The target was the 9.5 kDa culture filtrate antigen cfp10A from Micrococcaceae.

Target sequence: MDMITVEVPSVLSSALEGQRSLQVPLPAEGTVRALLEVLGAQYPVFARRVRDERGEIRRYVNIFVGPENIRDLSGLDSQLYPGRTVLIMQSVAGG

Starting binder sequence: MEEFINLVREAHRSLDRREAKRRLLELARRYRGRERRVLELGARLAGMYPDAEQVVASVREYFR

Predicted complex (target, then binder):
Amino acid sequence: MDMITVEVPSVLSSALEGQRSLQVPLPAEGTVRALLEVLGAQYPVFARRVRDERGEIRRYVNIFVGPENIRDLSGLDSQLYPGRTVLIMQSVAGG
Amino acid sequence: MEEFINLVREAHRSLDRREAKRRLLELARRYRGRERRVLELGARLAGMYPDAEQVVASVREYFR
């Protein structure tokens, strides 16, 4: 079974039942968008912390596939491959 | 952790963002556990932000 590892900071783990690291089945579409939809279906509070009501990633949220920020790829349409790690975190404004 | 955060700051300050990212990823392979994870996250963020202090603050928050 193809799995994606999702990692988050502690501040976001409260919306994921305290999990800092989750294994999520790779969606058939294989996109970051599809991954976020799977997570949001089970964790709606988490979904609201990552995307706004228009479905766009909030400006202070960063999503990395391996070492690459999806903003440098295809955004929500960025492709996922089995065994990849997706890191979802927030930027901190100033010090 | 602060020693490793200082390594992130120094690389970001001394190198352009792409080279800083590469250098920090290479350095991270010499460590394990949290120290490695600090350097890896620093590398990801250094490649994105021109402000070393924003990178450092973000790393601190992630591991808080």

All structures and binding effects described here, however plausible, were predicted rather than measured.

## Design 1: position 49

Mutating binder tyrosine 49 to glutamine made little difference to the calculation, and the parent sequence was kept. The loop tyrosine had hydrogen-bonded to target Asn62 and Ser91, whereas glutamine only grazed Ser91 and Val92. Those bonds apparently offered little net benefit.

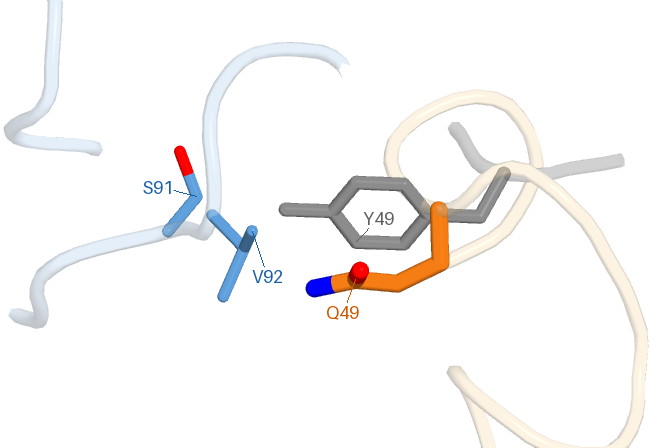
Tyrosine 49 (old side chain, gray) to glutamine (new, orange) near target Ser91 and Val92 (blue), with the old binder superimposed on the new pose. Only one of the repeated predictions is pictured each time, with dashes for its possible hydrogen bonds; the description keeps to bonds found in a majority of the models.

## Design 2: position 58

Serine 58 to alanine, in binder helix 4, was strongly favored and entered the parent sequence. Serine's hydrogen bond to the target Val92 backbone disappeared, and alanine made no stable contact. Binder Tyr49 lost its bond to target Ser91 and packed against Val92. This rearrangement may have helped, but the contacts did not explain so large a gain.

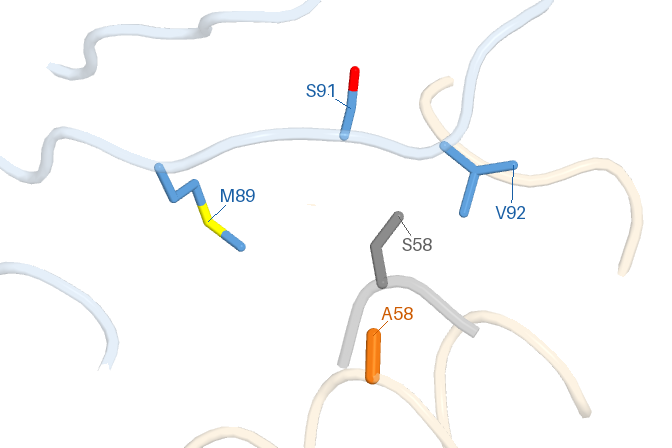
Serine 58 to alanine, with target Met89, Ser91 and Val92.

## Design 3: position 62

The calculation strongly disfavored tyrosine 62 to isoleucine. From binder helix 4, tyrosine had packed against target Val8, Pro9 and Leu87, while its backbone hydrogen-bonded to target Arg20. The variant could not be placed reliably, suggesting that a smaller, branched side chain covered this nonpolar patch poorly.

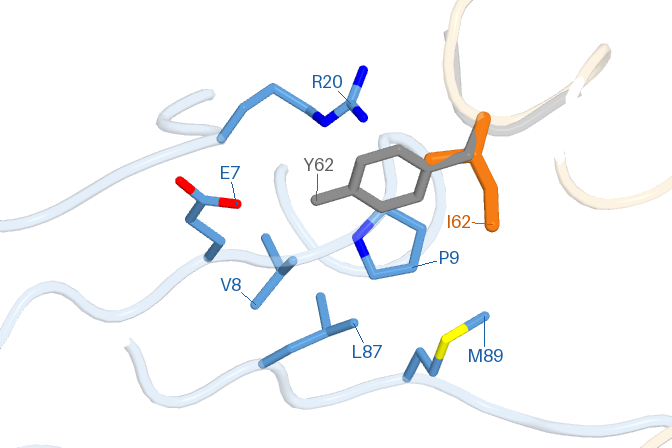
Tyrosine 62 to isoleucine, superimposed on the parent pose, with target Val8, Pro9, Arg20 and Leu87.

## Design 4: position 40

Glutamate 40 to phenylalanine, in binder helix 3, was favored and carried forward. Glutamate had made no lasting contact, whereas the ring lay against target Gly66 and Pro67. The exposed backbone of glycine and the nonpolar ring of proline plausibly suited a flat aromatic partner.

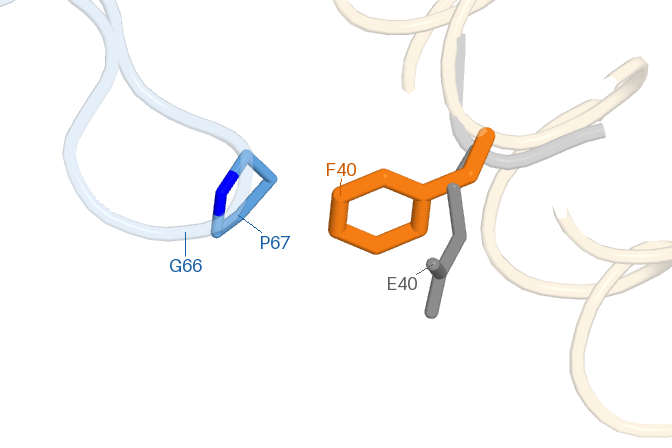
Glutamate 40 to phenylalanine, with target Gly66 and Pro67.

## Design 5: position 62

Changing binder tyrosine 62 to glutamine was heavily disfavored. No dependable binding mode emerged, probably because a polar amide was a poor substitute for the ring against target Val8, Pro9 and Leu87.

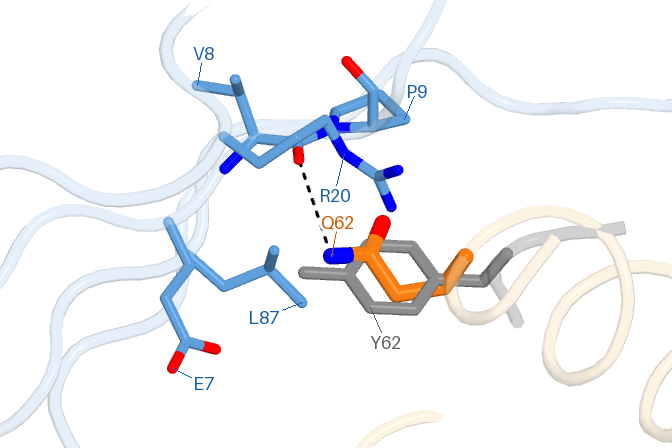
Tyrosine 62 to glutamine, with target Val8, Pro9, Arg20 and Leu87.

## Design 6: position 45

Leucine 45 to tyrosine, in binder helix 3, was strongly disfavored by the calculation. Leucine had rested against target Met89, and the variant's placement was uncertain. This nonpolar site may have struggled to accommodate both a larger ring and a hydroxyl group.

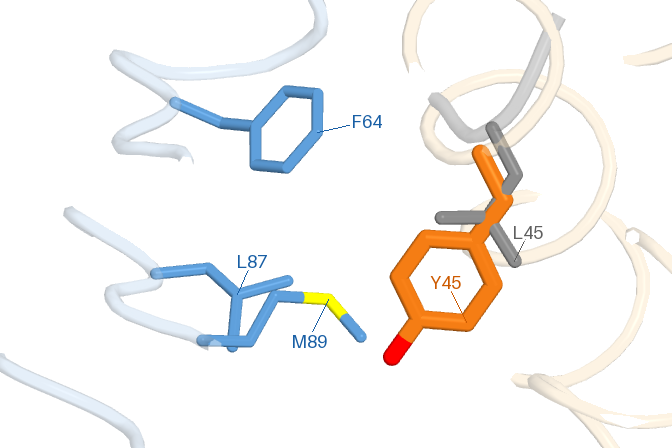
Leucine 45 to tyrosine, superimposed on the parent pose, with target Phe64, Leu87 and Met89.

## Design 7: position 44

The calculation disfavored arginine 44 to histidine by a wide margin. Extending from binder helix 3, arginine had packed against target Phe64, Pro67 and Leu87 and hydrogen-bonded to the Gly66 backbone. Histidine yielded no reliable complex, perhaps because it lacked the reach to do both jobs.

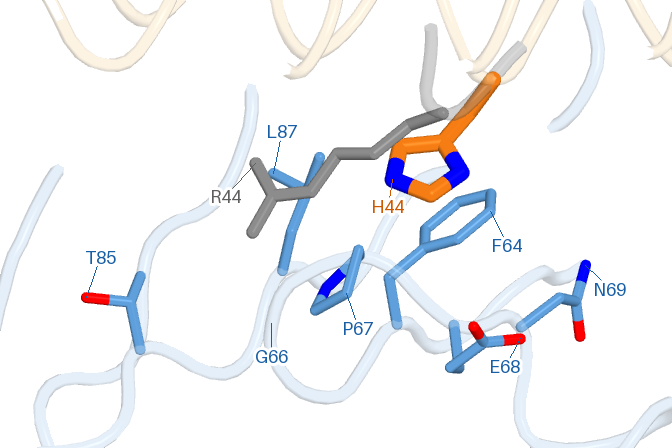
Arginine 44 to histidine, with target Phe64, Gly66, Pro67 and Leu87.

## Design 8: position 62

Binder tyrosine 62 to methionine was strongly disfavored. Methionine nevertheless kept the packing against target Val8, Pro9 and Leu87 and the backbone bond to Arg20. The unchanged partners left the result unexplained, although a flexible chain may have filled the site less well than a rigid ring.

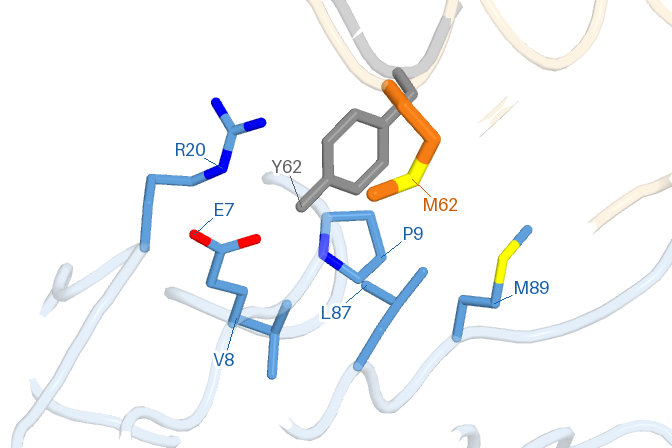
Tyrosine 62 to methionine, with target Val8, Pro9, Arg20 and Leu87.

## Design 9: position 44

Mutation of binder arginine 44 to isoleucine was heavily disfavored, and the model could not settle on a pose. Isoleucine offered nonpolar surface for target Phe64 and Pro67, but the site probably also required arginine's length or its hydrogen bond to Gly66.

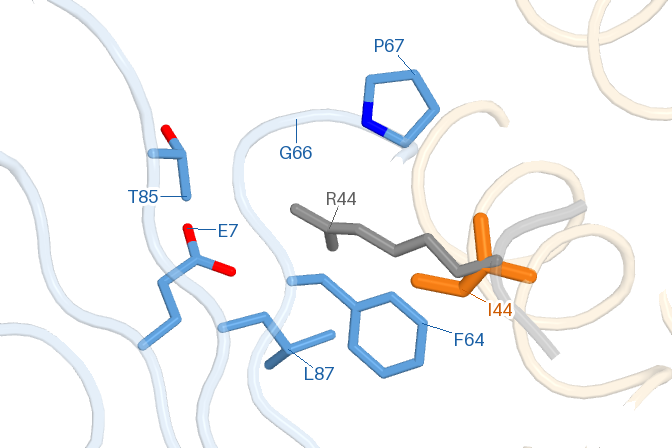
Arginine 44 to isoleucine, with target Phe64, Gly66, Pro67 and Leu87.

## Design 10: position 45

The calculation disfavored binder leucine 45 to phenylalanine. The ring retained contact with target Met89 and also reached Phe64, so an added contact did not ensure a better design. Aromatic bulk seemed to fit poorly here, with tyrosine's hydroxyl perhaps explaining its larger penalty.

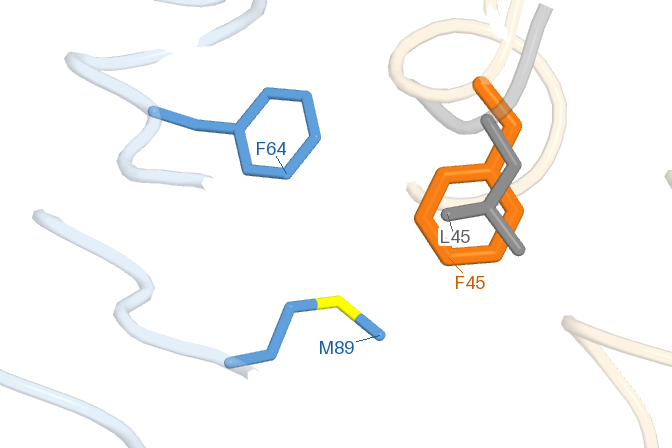
Leucine 45 to phenylalanine, with target Phe64 and Met89.

## Design 11: positions 25, 49 and 50

Together, binder leucine 25 to methionine, tyrosine 49 to asparagine and proline 50 to tyrosine were disfavored. In helix 2, methionine preserved leucine's packing against target Pro67. In the loop, Asn49 lost tyrosine's faint contacts, while Tyr50 packed against target Val92 and bonded to its backbone. Binder Met48 also lost contact with target Phe64. Removing proline may have loosened the loop, but no mutation was isolated.

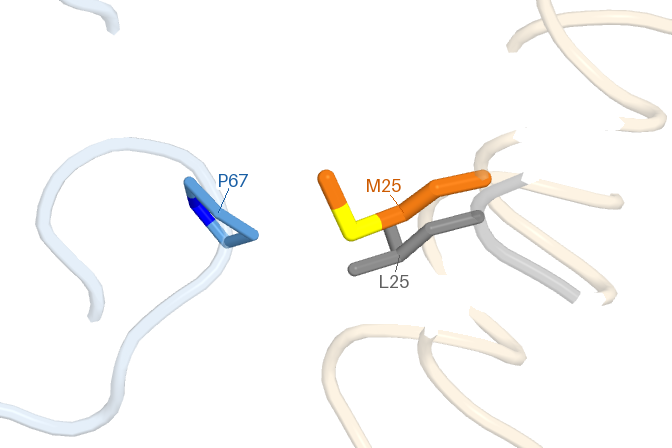
Leucine 25 to methionine, with target Pro67.

## Design 12: position 64

Arginine 64 to tyrosine, at the binder's C-terminus, was strongly disfavored. Arginine had only brushed target Ser10, and tyrosine found no consistent partner. This small change in contacts did not account for the penalty.

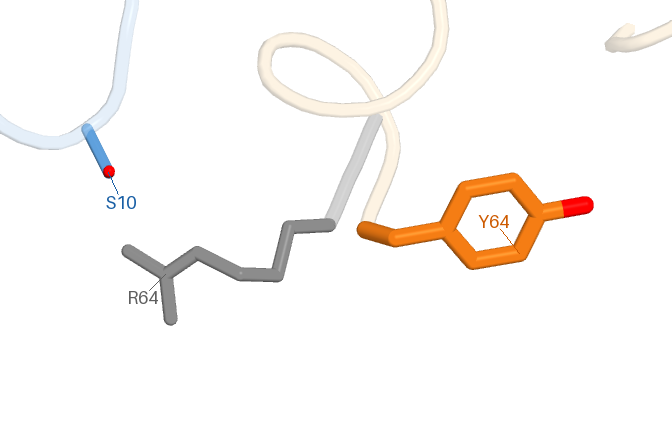
Arginine 64 to tyrosine, with target Ser10.

## Design 13: position 48

Binder methionine 48 to valine was favored by the calculation and joined the parent sequence. Both residues packed against target Asn62 and Phe64, and neighboring binder Tyr49 now settled against target Ser91. The compact, less flexible valine may have steadied the loop against this strand surface.

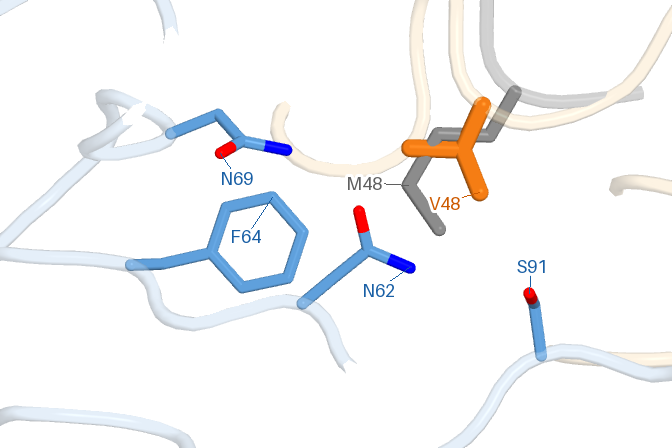
Methionine 48 to valine, with target Asn62, Phe64 and Ser91.

## Design 14: position 44

The calculation strongly disfavored binder arginine 44 to valine. Valine still touched target Phe64 and Pro67 but lost the Leu87 contact and the Gly66 hydrogen bond, and binder Val48 lost its packing against target Phe64. A new salt bridge from binder Arg37 to target Glu7 did not compensate, again suggesting that arginine's reach and polar tip mattered at position 44.

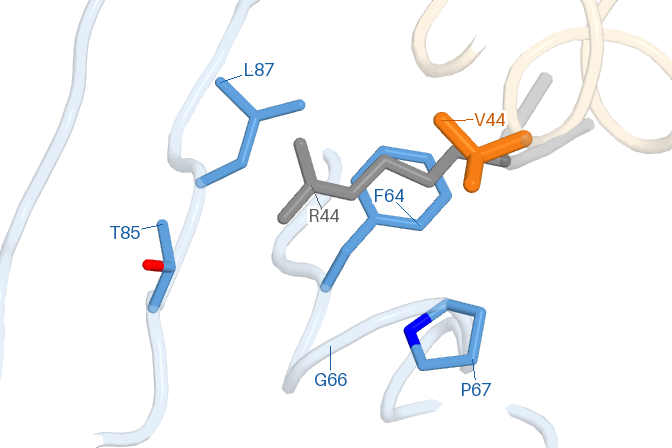
Arginine 44 to valine, with target Phe64, Gly66, Pro67 and Leu87.

## Design 15: positions 40, 44 and 49

A design combining binder phenylalanine 40 to threonine, arginine 44 to isoleucine and tyrosine 49 to serine was heavily disfavored. It replaced side chains that had engaged target Phe64, Gly66, Pro67, Leu87 and Ser91, and gave no trustworthy pose. Ile44 had done likewise alone and may have been sufficient.

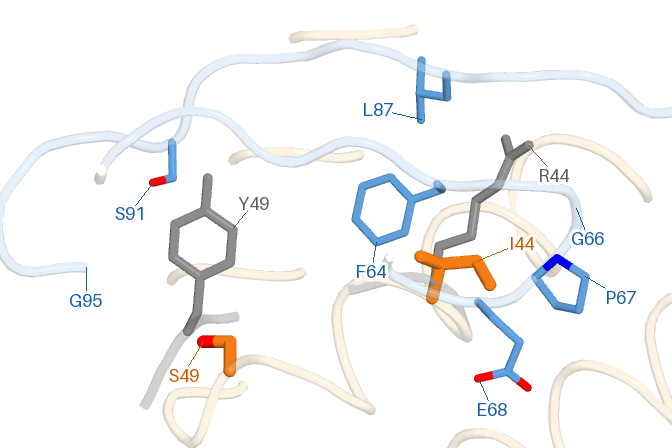
Arginine 44 to isoleucine and tyrosine 49 to serine, superimposed on the parent pose, with target Phe64, Gly66, Pro67 and Ser91.

## Design 16: position 16

The calculation was essentially indifferent to binder aspartate 16 to proline, which was not retained. Neither residue at this loop position made a persistent contact with the target.

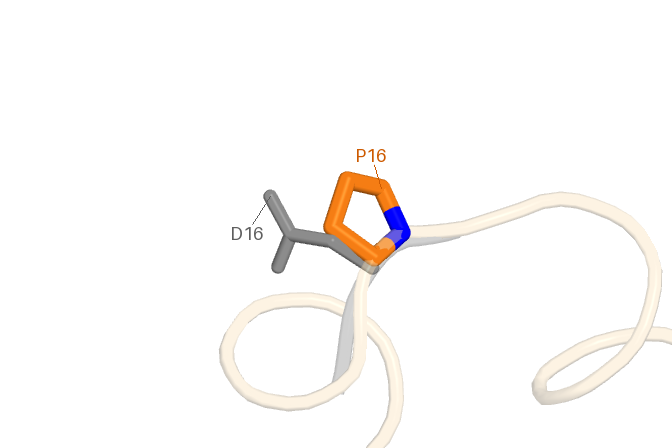
Aspartate 16 to proline, with no target residue close enough to show.

## Design 17: positions 4, 6 and 62

Binder phenylalanine 4 to alanine, asparagine 6 to aspartate and tyrosine 62 to phenylalanine were jointly disfavored. The helix 1 positions, 4 and 6, had no stable target contact before or after. Phe62 kept tyrosine's contacts with target Val8, Pro9, Leu87 and Arg20, leaving the cause unclear.

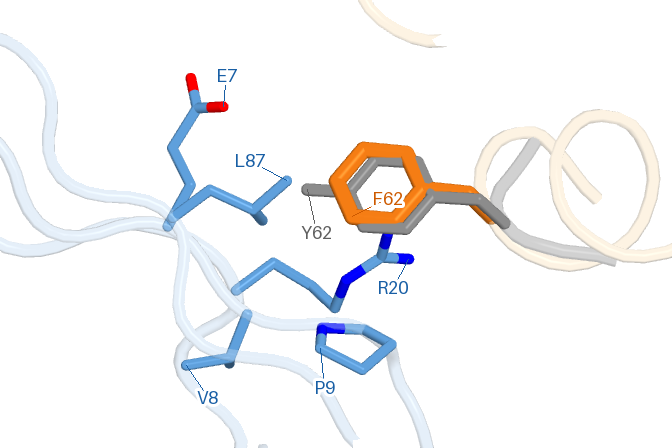
Tyrosine 62 to phenylalanine in the combined design, with target Val8, Pro9, Arg20 and Leu87.

## Design 18: position 62

On its own, binder tyrosine 62 to phenylalanine was also disfavored, so it could have accounted for the preceding result. The nonpolar packing and the backbone bond to target Arg20 again persisted. The hydroxyl therefore appeared to contribute, although no specific contact showed how.

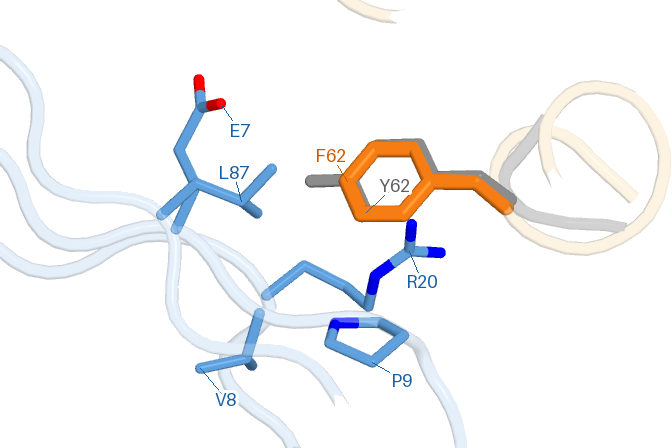
Tyrosine 62 to phenylalanine alone, with target Val8, Pro9, Arg20 and Leu87.

## Design 19: positions 4, 51 and 58

The combination of binder phenylalanine 4 to alanine, aspartate 51 to glutamate and alanine 58 to serine was favored and became the parent sequence. Positions 4 and 51 remained without stable target contacts. The restored Ser58 only skimmed target Met89, without its original bond to Val92, and binder Leu45 lost its packing against Met89. These contacts did not explain the gain, and no single mutation could be credited. The contrast with design 2 suggested that the effect of position 58 might depend on the surrounding sequence.

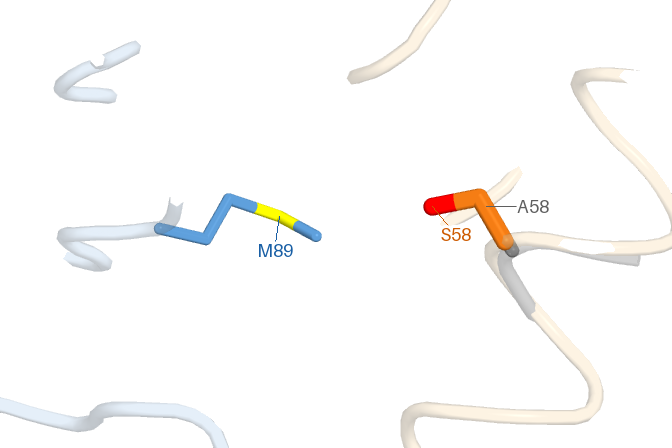
Alanine 58 to serine, with target Met89.

## Resulting sequence and target preferences

Design 19 was the best overall, strongly favored over the start and with a confidently predicted interface. It differed from the starting binder by Ala4, Phe40, Val48 and Glu51.

Final binder sequence: MEEAINLVREAHRSLDRREAKRRLLELARRYRGRERRVLFLGARLAGVYPEAEQVVASVREYFR

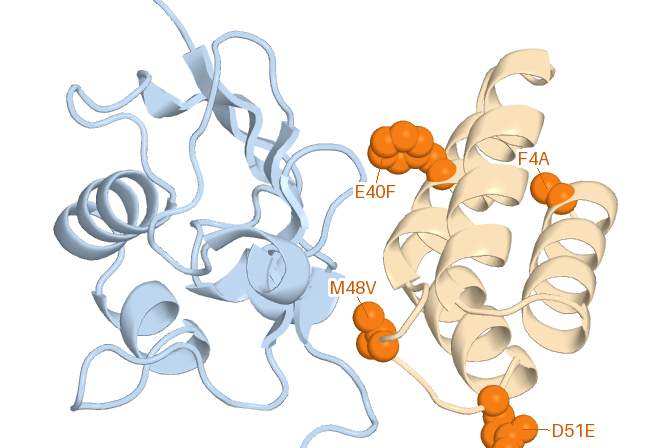
The final complex, with the target in pale blue, the binder in pale orange and side chains differing from the start as orange spheres.

The predictions favored a binder anchored by Tyr62 against target Val8, Pro9 and Leu87, and by Arg44 lying across target Phe64, Pro67 and Leu87 while bonding to the Gly66 backbone. Around these anchors, they preferred an aromatic ring at binder position 40 against target Gly66 and Pro67, and a compact valine at 48 against target Asn62 and Phe64. Binder Lys21 and Leu25 also engaged target Pro67. Binder Tyr49 met target Ser91 and Val92, although glutamine was tolerated there in the starting sequence.

The predictions argued against shorter side chains at binder position 44, aromatic bulk at 45 and tyrosine in place of the terminal Arg64. They also disfavored every replacement tried for Tyr62, especially those lacking an aromatic ring.